User: What surface does this 68-residue minibinder cover on its target, a DUF1284 domain-containing protein from Lachnospiraceae?

Target sequence: MADKFRGHHIVCTSLYEGKGYSGAFCENMTAVVERLRKDPDEELLLVAEPDMICANCPNRTETNECVHNHNRVVNKDRRVIEFFGLEENRVYTYREMCRHARAAMNMDFFMENCGKCDWRKQGLCKYEDLLAQLDRCIEKE

Starting binder: NNYSREERIDIFWRIVREVLKELGYSPKESFKKIDKNYPELRILMKAFRNGEISEDELEKILREILKQ

A model of the two together, with the target as the first chain:
Amino acid sequence: MADKFRGHHIVCTSLYEGKGYSGAFCENMTAVVERLRKDPDEELLLVAEPDMICANCPNRTETNECVHNHNRVVNKDRRVIEFFGLEENRVYTYREMCRHARAAMNMDFFMENCGKCDWRKQGLCKYEDLLAQLDRCIEKE
Amino acid sequence: NNYSREERIDIFWRIVREVLKELGYSPKESFKKIDKNYPELRILMKAFRNGEISEDELEKILREILKQ
């Protein structure tokens, strides 16, 4: 059974550079990102709910929900899924999701999804870096 | 032309989207066209990235590939 992967994490994992991480959440994020970048043909179940990256999130409840903004995050997942021309509850490879993201991506969408991100304030979230990482996953042999 | 290779890839996808819109495809139909034609699009993307074809040449080729 393919691991769950939520829509907005297509962007987050492509922006992640391993900098500024600490704690169990960052260790999990690093492990997932390294896994997917090493084998982008891994199949994932695209969802709009907490996934394997959310597992160590400090905002996650014991019932596997985000304590602060559950509906807001679910709505973000669905906007991302739709914008990238994907379908919720379908199996895709990480490479396919990156290809769809790369074909759709523009500065307006990037600014909407990264405009208030703490990583951007720290210089860790650049549009050019996102595009380059998507291309690397798409082209990986 | 002073665009970097990465900037040319971004321009490539912008032109693909513009051509699909001009041909009258909905967003969903556009993604199906991209998926169906990806092998050819990948070759064109690399040629454009490398400066081997112009924007005008790319647009003409894309119209032929994507109108089917």
């Amino acid at each position: 059974m393919a691991d769950k992967f939520r829509g907005h994490h297509i962007v987050c994992t492509s922006l992640y550079e391993g900098k500024g991480y600490s704690g169990a959440f960052c260790e999990n994020m690093t492990a997932v990102v390294e896994r997917l970048r090493k084998d982008p043909d891994e199949e994932l179940l695209l969802v709009a709910e907490p996934d394997m990256i959310c597992a160590n999130c400090p905002n996650r409840t014991e019932t596997n929900e985000c304590v602060h903004n559950h509906n807001r995050v679910v709505n973000k997942d669905r906007r991302v899924i739709e914008f990238f021309g994907l379908e919720e509850n379908r199996v895709y490879t990480y490479r396919e999701m990156c290809r769809h993201a790369r074909a759709a991506m523009n500065m307006d969408f990037f600014m909407e999804n990264c405009g208030k991100c703490d990583w951007r304030k720290q210089g860790l979230c650049k549009y050019e870096d996102l595009l380059a990482q998507l291309d690397r996953c798409i082209e990986k042999e | 032309n002073n665009y970097s290779r990465e900037e040319r890839i971004d321009i490539f996808w912008r032109i693909v989207r513009e051509v699909l819109k001009e041909l009258g495809y909905s967003p969903k139909e556009s993604f199906k066209k991209i998926d169906k034609n990806y092998p050819e699009l990948r070759i064109l993307m690399k040629a454009f990235r490398n400066g081997e074809i112009s924007e005008d040449e790319l647009e003409k080729i894309l119209r032929e590939i994507l109108k089917q």

Advisor: It lays two helices over a mostly helical patch of the target, around Phe84, Arg99 to Met105, and Leu131 to Glu139. All structures and outcomes here are model predictions, untested by experiment. Each variant is compared with the reference, the best design so far.

User: What does Arg17Tyr do in the binder's first helix?

Advisor: It is predicted to destabilize the complex greatly. Arg17 hydrogen-bonds to the target's backbone at Ala103 and Met105, which a rigid tyrosine probably cannot reproduce. The variant has no reliable pose.

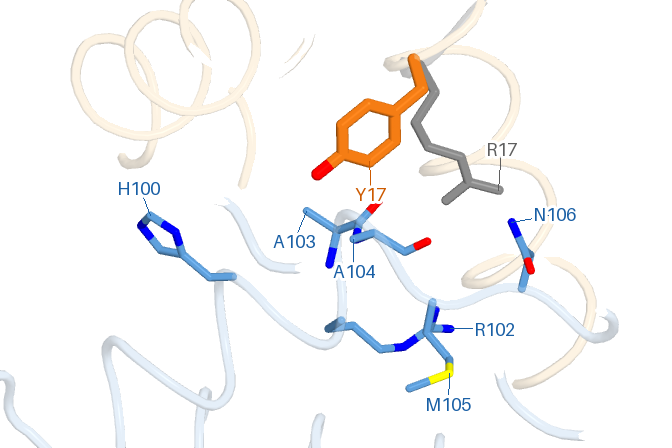
Arg17Tyr laid onto the reference pose near target Ala103 and Met105, with the old side chain gray, the new one orange and target residues blue. Only one of the repeated predictions is pictured each time, with dashes for its possible hydrogen bonds; the text goes by what most predictions agree on, which may be fewer bonds.

User: And Glu6Tyr, earlier in that helix?

Advisor: This change is computed to be unfavorable. Glu6 only grazes the target's Arg102, yet with tyrosine the binder's placement becomes uncertain. The ring may be too bulky here.

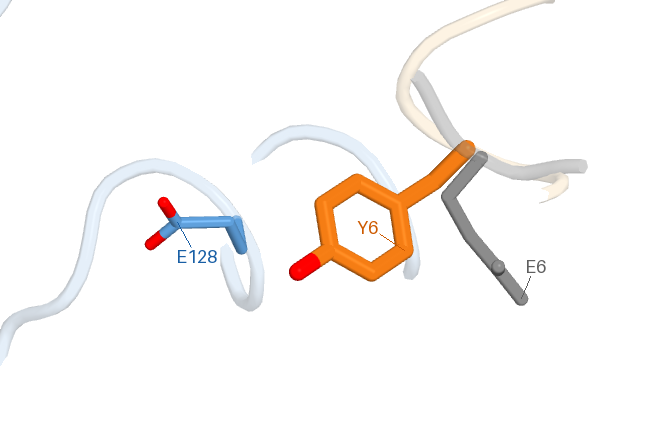
Glu6Tyr overlaid on the reference pose, with target Glu128.

User: What about Glu6Gln?

Advisor: It is predicted to stabilize the complex, and this variant becomes the reference. Gln6 rests against the target's Ala132. Glutamine keeps glutamate's shape without the charge, which may suit a spot near the target's acidic Glu128 and Asp135.

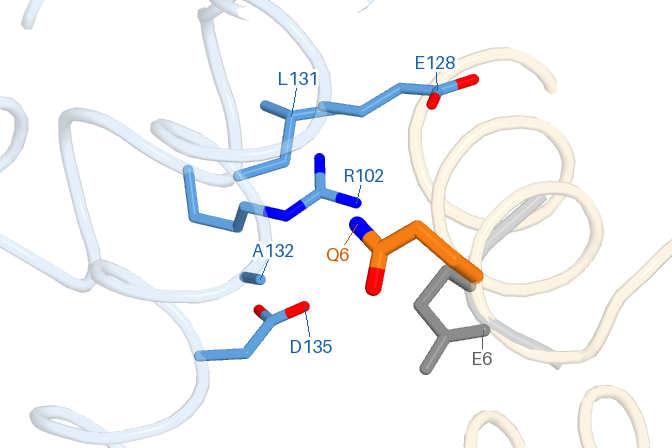
Glu6Gln with target Arg102, Glu128, Ala132 and Asp135.

User: How does Asp35Ile fare in the second helix?

Advisor: By the model, it is far less likely to bind. Asp35 forms a salt bridge with the target's Arg99 and a hydrogen bond with His100. Isoleucine can make neither, and no dependable pose emerges.

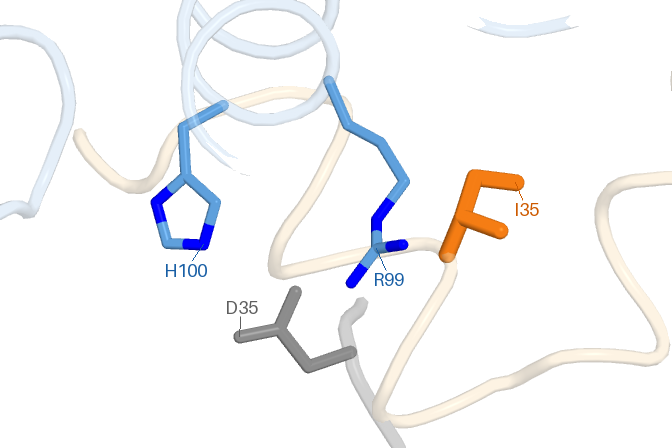
Asp35Ile placed on the reference pose beside target Arg99 and His100.

User: What happens with Tyr38Glu, a turn further on?

Advisor: It is computed to be about neutral, so Tyr38 stays. Glutamate lies against the target's Arg99, as tyrosine does. Elsewhere, binder Gln6 and Ile9 gain contacts with target Asp135, and binder Met45 meets target Glu139, while binder Arg42 and Lys46 lose their salt bridges to it. Gains and losses may cancel.

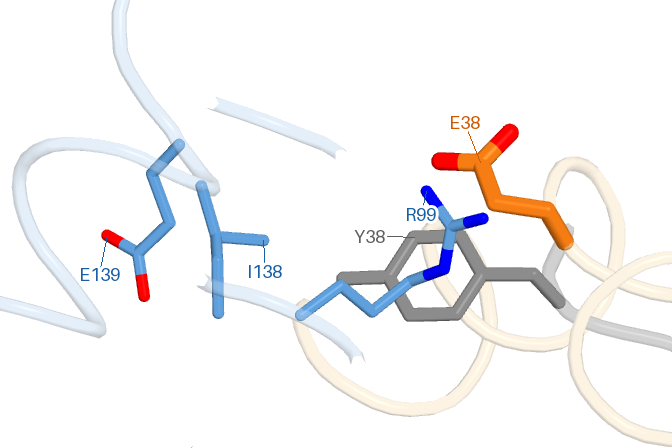
Tyr38Glu with target Arg99, Ile138 and Glu139.

User: And Tyr38Phe?

Advisor: The change is computed to be strongly unfavorable. Phenylalanine, lacking tyrosine's hydroxyl, keeps the contact with target Arg99 and adds Ile138. The other contacts shift just as with glutamate, so they do not explain the drop.

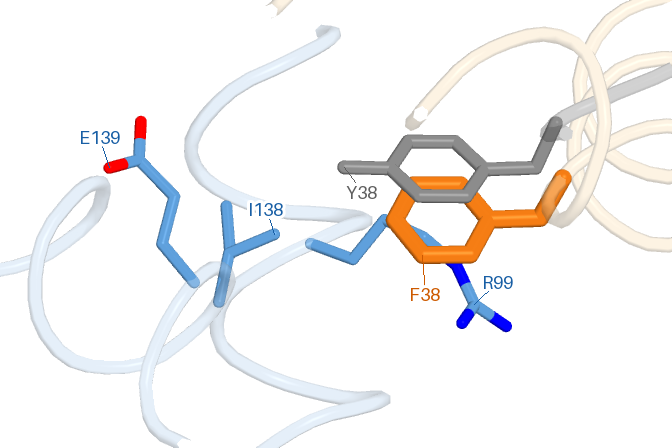
Tyr38Phe with target Arg99, Ile138 and Glu139.

User: What about Arg42Ile, in the same helix?

Advisor: This variant is less likely to bind, by the model. Arg42 lies against the target's Glu139 and pairs with its charge, whereas the short, uncharged isoleucine finds no lasting contact. The salt bridges from binder Asp35 and Lys46 also disappear.

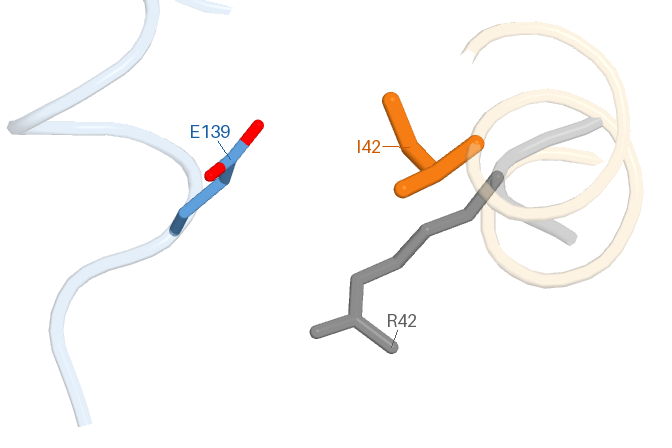
Arg42Ile with target Glu139.

User: How does Lys46Val compare?

Advisor: It is predicted to destabilize the complex severely, leaving the pose unresolved. Lys46 also forms a salt bridge with target Glu139. Valine lacks the reach and charge for that, and its branched shape tends to suit helices poorly.

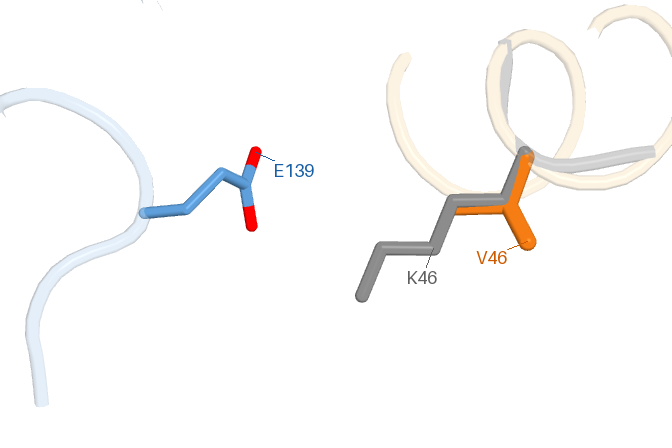
Lys46Val overlaid on the reference pose near target Glu139.

User: Back in the first helix, what does Trp13Phe do?

Advisor: The model makes it much less likely to bind. Trp13 sits against the target's Arg102 and Ala103. The smaller ring probably covers too little of that surface, and the binder has no well-defined position.

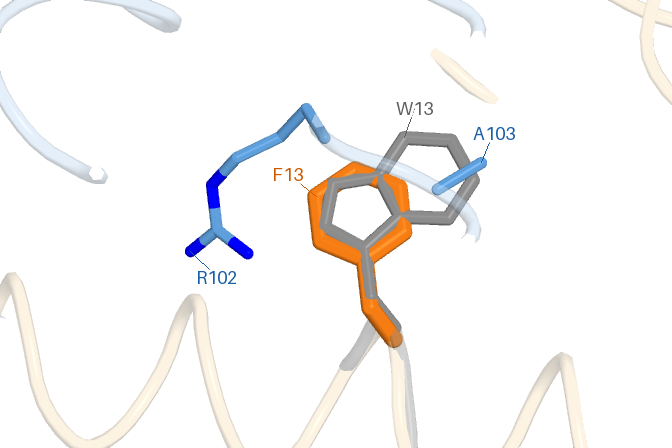
Trp13Phe laid onto the reference pose by target Arg102 and Ala103.

User: What about Asp35Lys?

Advisor: It is computed to be highly unfavorable, with no trustworthy pose. Lysine puts a positive charge where aspartate pairs with the target's Arg99. Taken with the isoleucine result, this suggests the site needs the acid, and polarity alone is not enough.

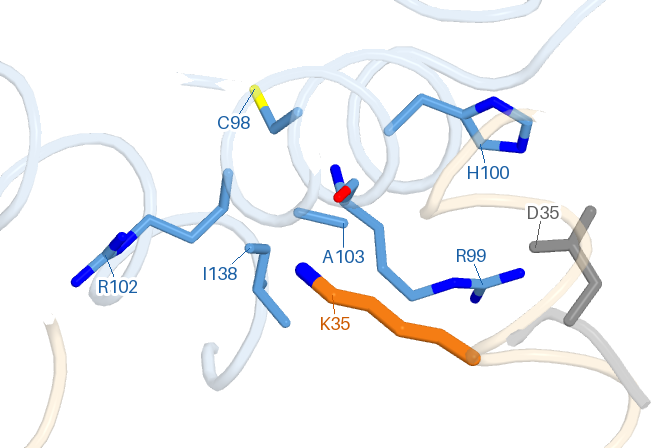
Asp35Lys placed on the reference pose near target Arg99 and His100.

User: And next door, Ile34Arg?

Advisor: A large destabilization of the complex is predicted. Ile34 only brushes the target's Ala103, so lost contact hardly explains why the pose becomes uncertain. A long, charged side chain may crowd the interface or disturb the binder's own packing.

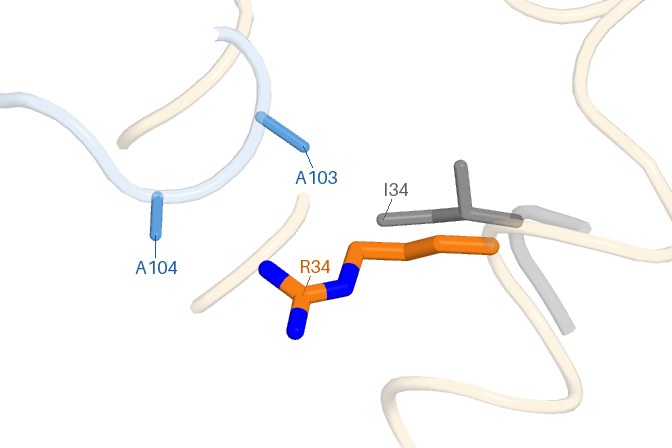
Ile34Arg with target Ala103 and Ala104.

User: How does Arg17Gln fare?

Advisor: It is far less likely to bind, by the model. In the reference, Arg17 touches the target's Ala104 as well as bonding to the backbone on either side. Glutamine can donate hydrogen bonds but is shorter and neutral, which may be why no pose settles.

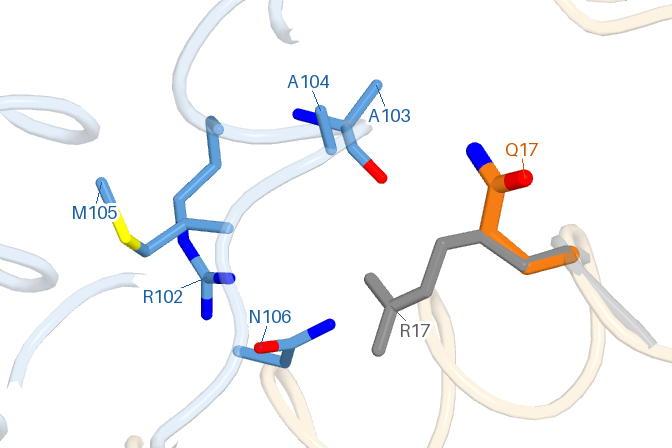
Arg17Gln overlaid on the reference pose beside target Ala103 to Met105.

User: What does Phe31Tyr do in the second helix?

Advisor: This change is computed to be very unfavorable. Phe31 nestles among the target's Phe84, Gly85, His100 and Ala104. An added hydroxyl may clash there or be buried without a partner, and the variant cannot be placed reliably.

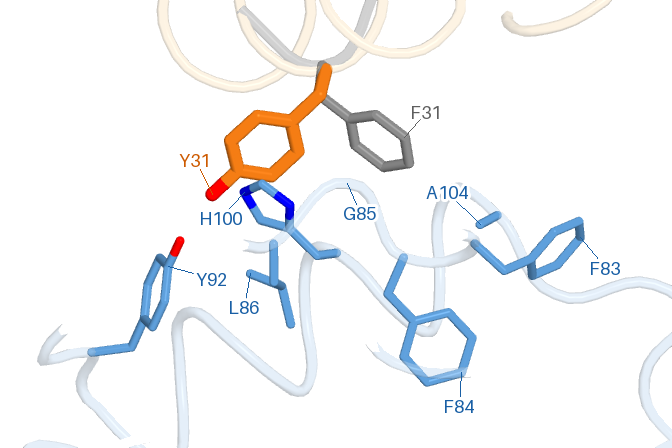
Phe31Tyr laid onto the reference pose among target Phe84, Gly85, His100 and Ala104.

User: And Lys21Ala, in the first helix?

Advisor: It is predicted to destabilize the complex. Neither residue keeps a regular contact with the target, and binder Gln6 even gains one with target Leu131. The contacts leave this result unexplained.

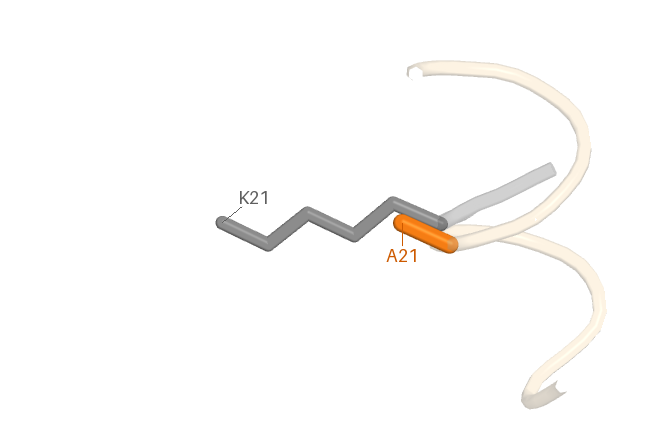
Lys21Ala, with no target residue close enough to be drawn.

User: What about Arg17His?

Advisor: Again the variant is much less likely to bind, by the model, and its pose is uncertain. Histidine is short and mostly uncharged. Like tyrosine and glutamine, it probably cannot match arginine's hydrogen bonds to the target backbone at Ala103 and Met105.

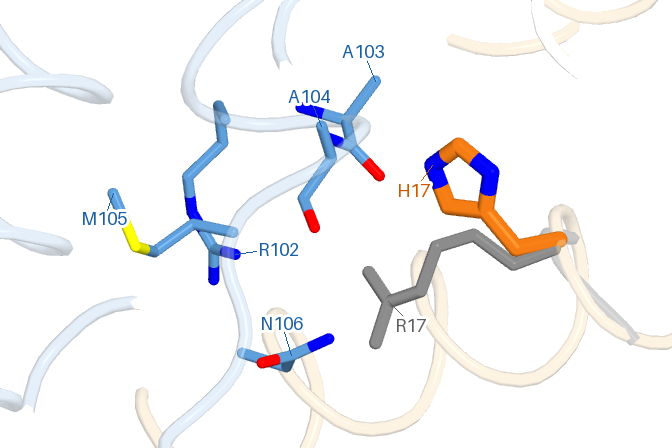
Arg17His placed on the reference pose beside target Ala103 to Met105.

User: How does Tyr38Trp do?

Advisor: It is predicted to stabilize the complex greatly, and joins Gln6 in the reference. Tryptophan keeps the contact with target Arg99 and extends to Ile138. Binder Arg5 gains a salt bridge to target Glu139 as binder Arg42 and Lys46 lose theirs, and binder Gln6 and Ile9 engage target Asp135. Phenylalanine shares most of these shifts, so the advantage may come from the broader ring or the Arg5 bridge.

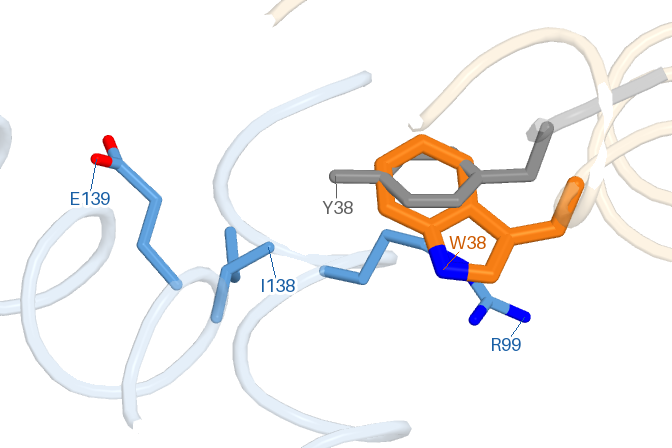
Tyr38Trp with target Arg99, Ile138 and Glu139.

User: And Met45Arg, further along that helix?

Advisor: It is computed to make little difference, so Met45 stays. Arginine lies against the target's Glu139, which methionine only skims. Binder Trp13 gains a hydrogen bond to target Asp135 and binder Asp35 settles against target His100, but the Arg5 salt bridge is lost, perhaps offsetting these gains.

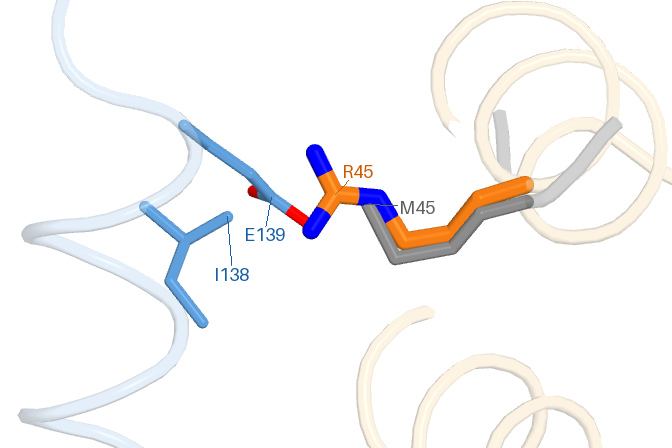
Met45Arg with target Ile138 and Glu139.

User: Which design is best overall?

Advisor: The one carrying Glu6Gln and Tyr38Trp. By the model, it is far more likely to bind than the starting design, and its interface is predicted with confidence.

Its sequence is: NNYSRQERIDIFWRIVREVLKELGYSPKESFKKIDKNWPELRILMKAFRNGEISEDELEKILREILKQ

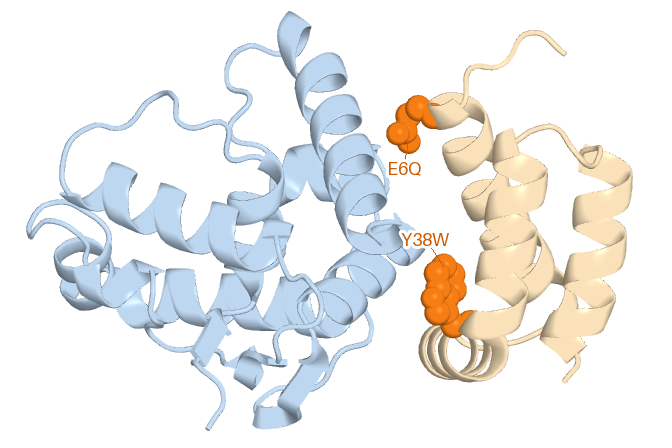
The whole final complex, with the target pale blue, the binder pale orange and the changed side chains as orange spheres.

User: So what does this target want from a binder?

Advisor: The predictions favor an aromatic center: binder Phe31 against target Phe84, Gly85, His100 and Ala104, Trp13 over target Arg99, Arg102 and Ala103, and Trp38 spanning target Arg99 and Ile138. Around it, they favor binder Asp35 facing target Arg99 and His100, Arg17 reaching the target backbone at Ala103, and a neutral Gln6 beside target Ala132 and Asp135.

The charges are largely complementary. In the final model, binder Asp10 pairs with target Arg102, binder Arg5 and Arg49 with target Glu139, and binder Arg42 and Lys46 with target Glu141.

The predictions argue against replacing the binder's Arg17 or Asp35, putting branched hydrophobic residues at 42 or 46, or using tyrosine at 6, arginine at 34 or alanine at 21. Aromatic residues are not interchangeable either: phenylalanine at 13 or 38 and tyrosine at 31 are all computed to be strongly unfavorable.